A phenylalanine juts from a helix of the target, an FMN-binding domain-containing protein, offering an aromatic surface among loops that mix hydrophobic and polar side chains. The binder is a helical miniprotein of 78 residues. All structures and effects on binding described here are computed predictions, not laboratory measurements.

Target sequence: MKIKLFLLFSFGLSLNLFGQNNDTQKKFEQELHSYFRSGDLKKQEIVNSETKDKIFKLFLDNSFVGYAILASAKGRMDTFDFVIIYNSQKEIKLVKVLVYRSQHGQEITNKNWLKQFYKNTVQFVYGKDIQAISGATLSAKSITEKINTLNFVVSEISTF

Starting binder: SLRAEVRELRRRFRRFLRFYIENPSPEARDQAEREYRKLKRRAKRIRRALRDEEDPEVAEALNFIERKMRLFKEKYRE

Structure prediction before any mutation:
């Protein structure tokens, strides 16, 4: 839809950044800074009707370098927040859980387990492409399906 | 428009993938194979139309879908 691309919103401007969202947003910003380390990192928020997650085009020293998404997925009883970073070719380069709120399923925060999402595949299938985790099934299935969705959402975003 | 066509191709490919993964029976796979061939033909038509009506946004979207189709073939058709 043309109007959605024309009406780029900085959703961060409408959020009460001094309120309850501060921890997640702060961790997201810290992770972007850590990932890119040096240079002048700028981000441009993109609104997409298929998700409520925050999507950003990323520019390093004014050059387009990829995308970041601040996303949430549902665990057993609570949501958890994660960052996913894509390169300019829309390939996943980082998945990291920022805030995990449940007493169960914390195994999905493991860096080595999350690296499984860096593979080139048409779609991730829990229990086949992505190692099943006994005791964390709901959270692990949830993030797997969320990433599949986000990969197609990113596919709609023009680099031009 | 080509933009509408590539968006529709993307939606159909996503539905095709979901159906294919969720329905492993030989009969369902034969049905899905027919849809896959239709999606390939639509992608080729859009690619040909881009020669006459260049649109970098459509080209980028089509490149993504074609890459996913190749990955599908490698994963499920080998």

That phenylalanine is F152, and the starting binder meets it with helices 1 and 3. To one side lies a target loop region that includes T121, V122, Q123 and D129. To the other lie the target's S155 and E156, followed by a tail ending in F160. Each step makes a change to the working design, meaning the best one so far, and is judged against it.

Step 1, I21→V in helix 1, is predicted to be harmless. Isoleucine rests against the target's Q123 and V125, whereas valine, one carbon smaller, reaches only V125. Elsewhere, binder E60 leaves target F160, and binder R67 loses its hydrogen bond to target N120. These contacts appear dispensable, but with no clear gain the working design keeps I21.

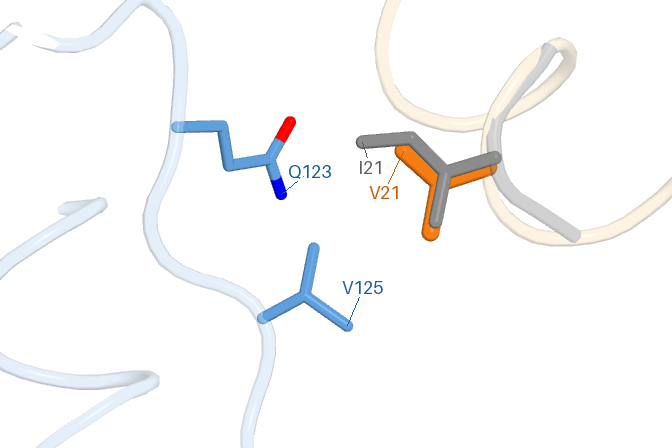
I21→V beside target Q123 and V125, with the old side chain in gray, the new one in orange and target residues in blue. Only one of the repeated predictions is pictured each time, with dashes for its possible hydrogen bonds; the text follows the consensus of the predictions, so the two can differ.

Step 2 makes the change K75→P in helix 3, which is expected to reduce affinity sharply. The lysine hydrogen-bonds to target T121 and the backbone of Q123, and forms a salt bridge with D129. With proline, the binder cannot be placed reliably. Proline offers none of these interactions and also disrupts helices, so either effect could be responsible.

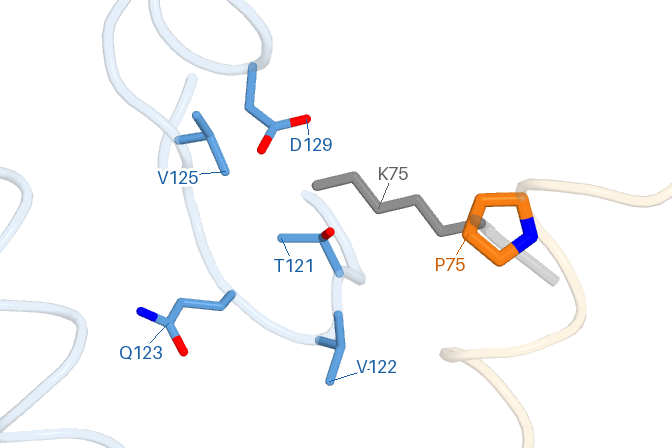
K75→P laid onto the earlier pose, with target T121, V122, Q123, V125 and D129.

In step 3, F13→T in helix 1 is predicted to be very harmful. The ring lies against the target's V122 and F152, and the threonine variant has no dependable docked position. A small polar side chain probably cannot fill the space between these hydrophobic residues, and it may also support the binder's own fold less well.

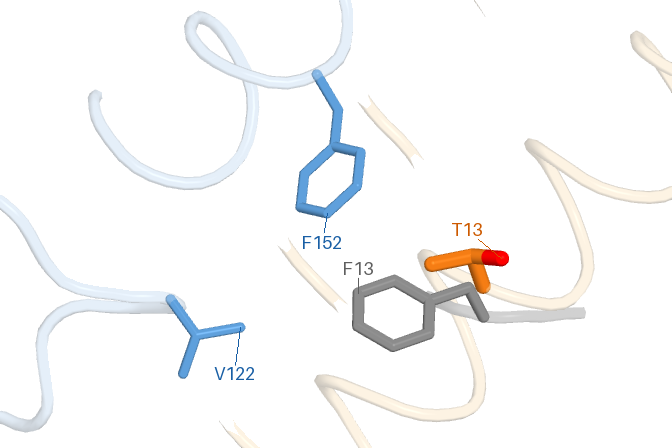
F13→T overlaid on the earlier pose, near target V122 and F152.

Step 4, K38→E, reverses a charge on helix 2 and is expected to leave affinity about the same. Neither side chain makes lasting contact with the target, which likely explains the tolerance. A hydrogen bond appears between binder R14 and target T149 without evident benefit, and the change is not kept.

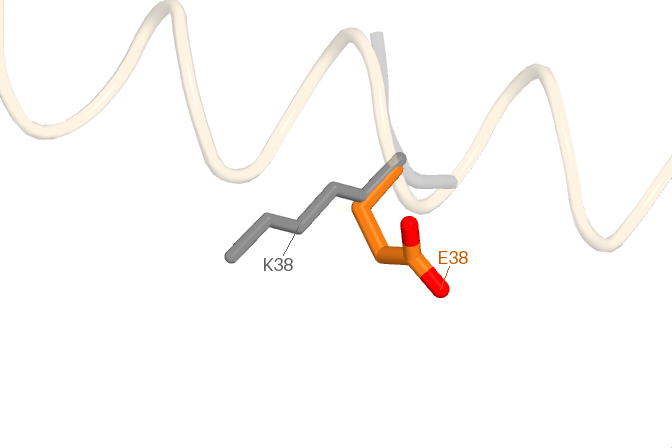
K38→E, with no target residue near enough to be drawn.

The change in step 5, R7→K in helix 1, is predicted to be harmless. It preserves the positive charge, and neither residue engages the target steadily in this pose. The hydrogen bond from binder R67 to target N120 again disappears at no apparent cost. R7 stays.

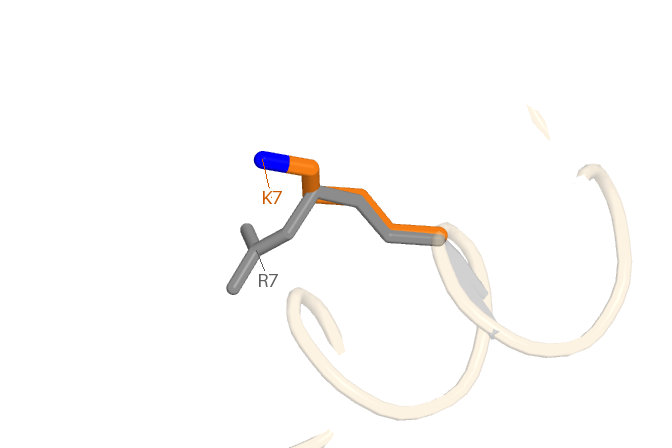
R7→K, with no target residue within drawing range.

At step 6, a large reduction in affinity is expected from F64→L in helix 3. Phenylalanine sits against the target's F152 and S155, while leucine yields no trustworthy arrangement of the complex. Hydrophobic character alone seems insufficient here, and the size or flat face of the ring may be what matters.

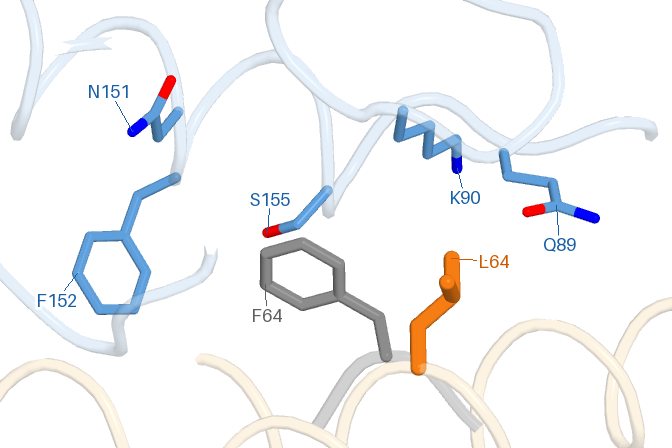
F64→L among target Q89, K90, N151, F152 and S155.

Step 7 brings E57→Q to helix 3 and is predicted to be harmless. Glutamine leans on target S158 just as glutamate does, suggesting that this contact needs no negative charge. Binder R67 once more loses its bond to target N120. The starting sequence remains the working design.

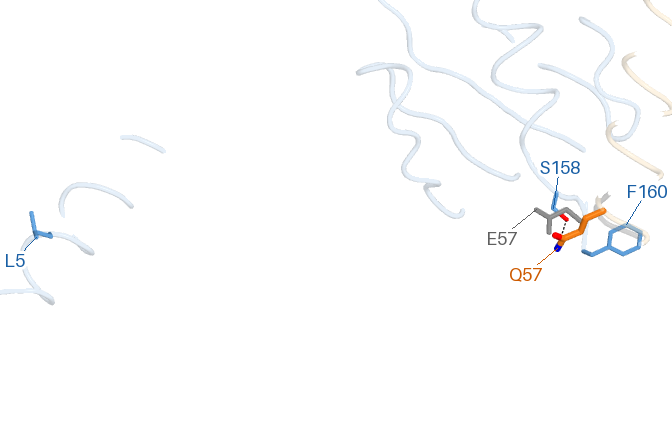
E57→Q with target L5, S158 and F160.

In step 8, R14→V in helix 1 is expected to enhance affinity greatly. Arginine forms a salt bridge with target E50 and lies against F152. Valine gives up the bridge but fits against F152, S155 and E156 on the target helix, and the binder shifts. Its R3, V6 and R7 now gather around target F160, while its P56 leaves that ring and its F13 leaves target V122 and F152.

A compact hydrophobic side chain plausibly lets helix 1 settle along the target helix and reach the tail, although the local fit cannot be separated from the wider movement. V14 is carried forward in the working design.

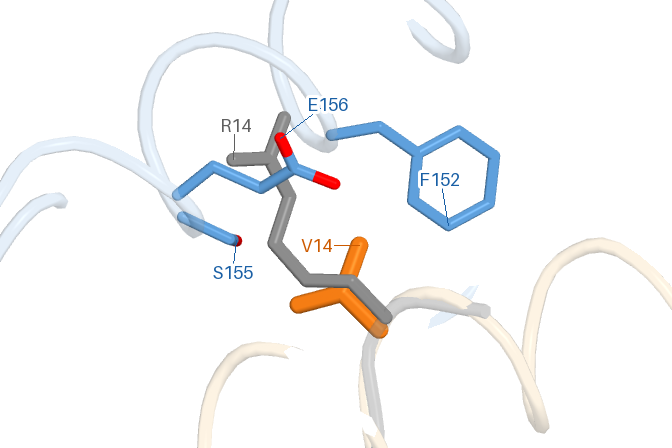
R14→V with target F152, S155 and E156, the old binder laid onto the new pose.

Step 9, L71→Q in helix 3, is predicted to be strongly harmful. Leucine touches the target's N120 and T121; glutamine touches T121 and V122 and hydrogen-bonds to the V122 backbone. The pose moves, restoring the starting contacts of binder F13 and P56 and taking R3, V6 and R7 off target F160. The new hydrogen bond apparently does not repay the loss of that arrangement, so L71 is retained.

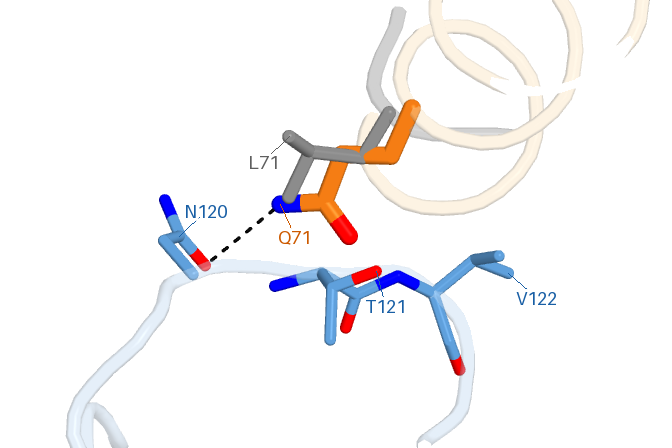
L71→Q next to target N120, T121 and V122.

With step 10 comes R18→Q in helix 1, expected to reduce affinity substantially. In the working design, arginine lies against target F152, but the shorter glutamine finds no stable partner. The binder shifts: its R10 gains contact with target F152 and a salt bridge to E156, and its F13 returns to target V122. Binder R3, V6 and R7 again let go of target F160, further suggesting that their hold on the tail is valuable.

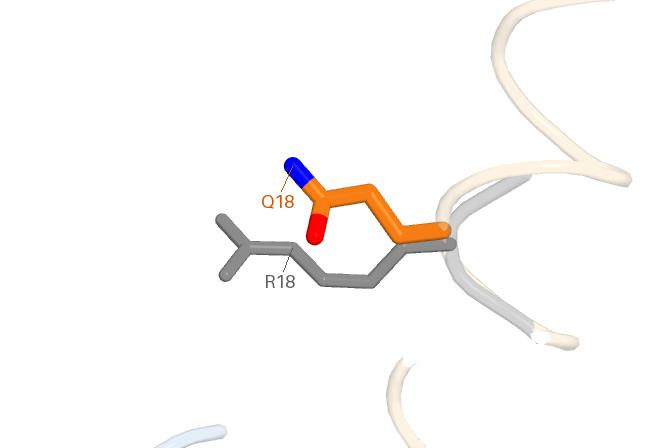
R18→Q with the old binder laid onto the new pose and no target residue close enough to draw.

For step 11, R10→K in helix 1 is predicted to be very harmful. Arginine hydrogen-bonds to the backbone of target E156 and rests on E156 and S158. Lysine bonds to the S155 backbone instead and rests on S155 and E156, while binder V14 loses touch with target S155. Keeping the positive charge is evidently not enough, and the disturbed seating of V14 may contribute.

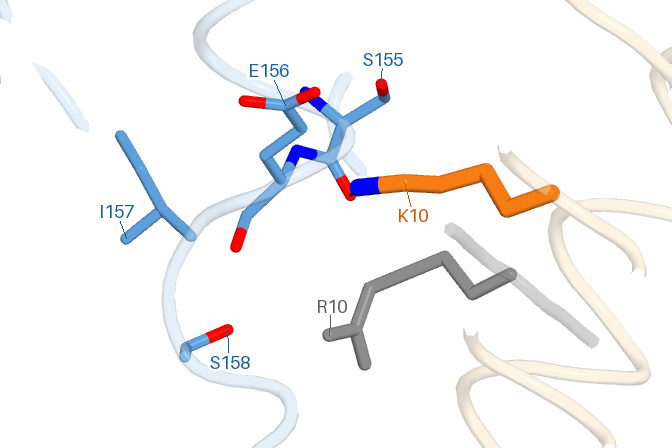
R10→K alongside target S155, E156, I157 and S158.

Step 12 introduces F72→Y in helix 3, and affinity is expected to fall steeply. Phenylalanine only grazes target V122, yet the tyrosine variant cannot be docked with confidence. So slight a contact does not explain the result. The added hydroxyl might be poorly accommodated within the binder or at the interface.

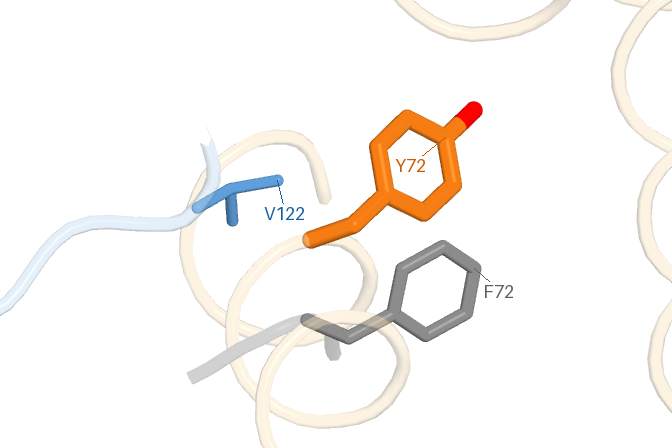
F72→Y near target V122.

Step 13, R10→N in helix 1, is predicted to be helpful. Arginine's contacts with target E156 and S158 give way to a hydrogen bond from asparagine to the backbone of S155. Lysine bonds to that backbone too, so the bond alone cannot account for the gain. One possibility is that a short, neutral amide makes it without displacing binder V14 from target S155. N10 joins V14 in the working design.

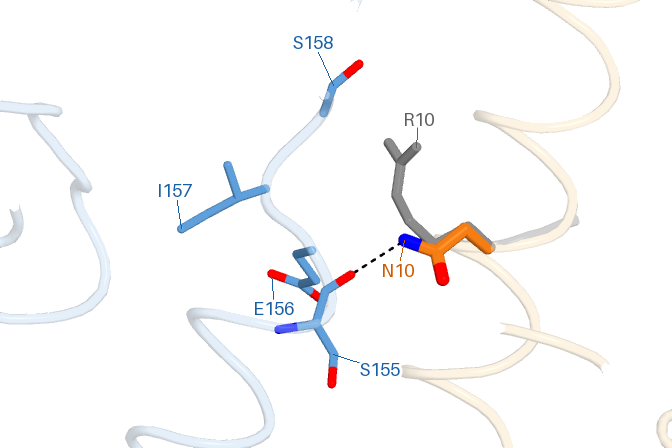
R10→N alongside target S155, E156, I157 and S158.

In step 14, A61→D in helix 3 is expected to reduce affinity severely. Alanine's methyl group touches target F160. Aspartate instead contacts S158 and T159, hydrogen-bonding to both the side chain and backbone of T159. The cost of stripping water from a carboxylate, together with the lost contact with the ring, probably outweighs those bonds. A61 is kept.

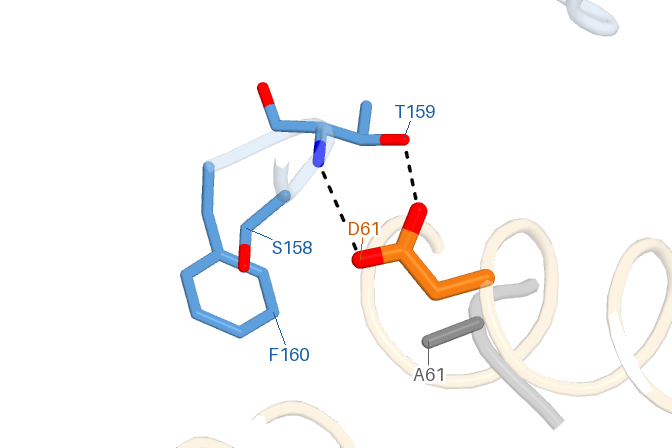
A61→D by target S158, T159 and F160.

The change at step 15, R18→M in helix 1, is predicted to be highly harmful. In the current working design, arginine both lies on target F152 and forms a salt bridge with E50. Methionine preserves only the F152 contact. Binder V58 gains target F160, but binder V14 loses target S155 and binder K75 loses target V122. Since glutamine and methionine both fare badly, this position seems to need length and positive charge together.

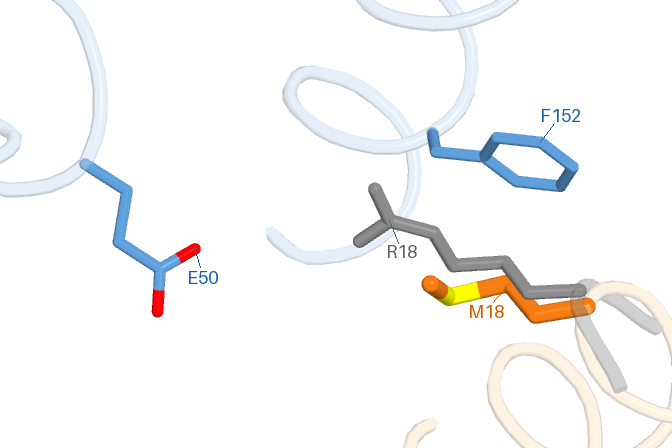
R18→M with target E50 and F152.

Step 16 places E57→W in helix 3, with a large expected reduction in affinity. Glutamate now rests against target F160, and tryptophan leaves the binder without a credible pose. Glutamine is tolerated here in the starting design, so bulk is a likelier cause than lost charge, though the two changes are made in different poses.

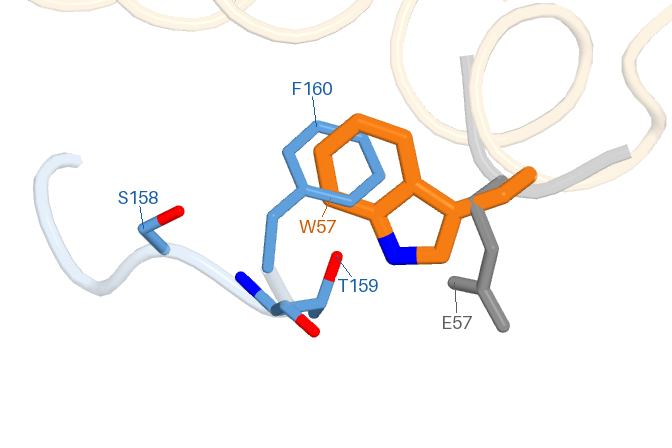
E57→W superimposed on the earlier pose, with target S158, T159 and F160.

In step 17, R3→V near the start of helix 1 is predicted to be harmful. Both residues touch target F160, but farther along the helix, binder V14 loses its contact with target F152. Arginine's long side chain may cover the terminal ring in a way that keeps the whole helix better seated. The change is dropped.

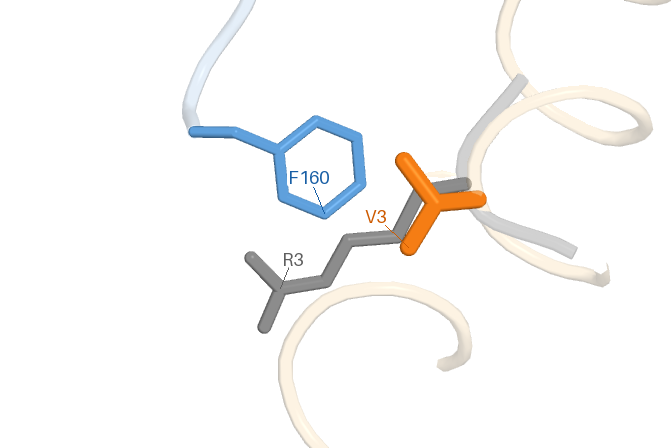
R3→V against target F160.

The best design overall is the one from step 13, carrying R14→V and R10→N. Its interface is modelled with confidence, and it is predicted to be a large improvement on the start.

Final binder: SLRAEVRELNRRFVRFLRFYIENPSPEARDQAEREYRKLKRRAKRIRRALRDEEDPEVAEALNFIERKMRLFKEKYRE

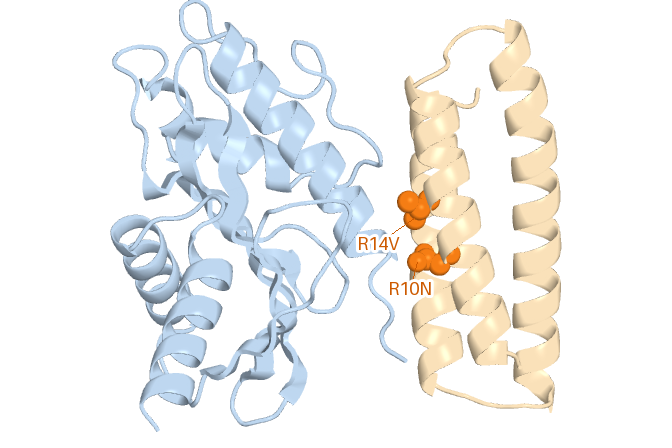
The final complex, with the target in pale blue, the binder in pale orange and the side chains from R10→N and R14→V as orange spheres.

Against this target, the predictions favor a binder whose helix 1 covers both F152 and the terminal F160. Binder position 14 does best with a compact hydrophobic residue against target F152, S155 and E156, and position 10 with a short neutral amide bonded to the S155 backbone. Binder L17 spans target V122 and F152, while position 18 favors arginine, which can lie on F152 and pair with E50. Target F160 is surrounded by binder R3, V6, R7, E57 and A61, with arginine preferred to valine at 3 and small, nonpolar alanine preferred to aspartate at 61.

Along the rest of helix 3, the predictions favor phenylalanine at 64, by target K90 and S155; leucine at 71, by target N120; phenylalanine at 72, despite its scant contact; and lysine at 75, reaching target D129 and the Q123 backbone. Binder positions 7, 21 and 38 tolerate the changes tried, but these are examined only in the starting pose, and R7 ends up touching target F160 and hydrogen-bonding to S158.

The predictions argue against proline at binder position 75, threonine at 13, tryptophan at 57 and neutral replacements at 18, and against assuming that a conservative swap is safe at 10, 64 or 72. They also disfavor trading a nonpolar side chain at 61 or 71 for extra hydrogen bonds. A new contact is best judged by whether helix 1 stays seated against both target phenylalanines.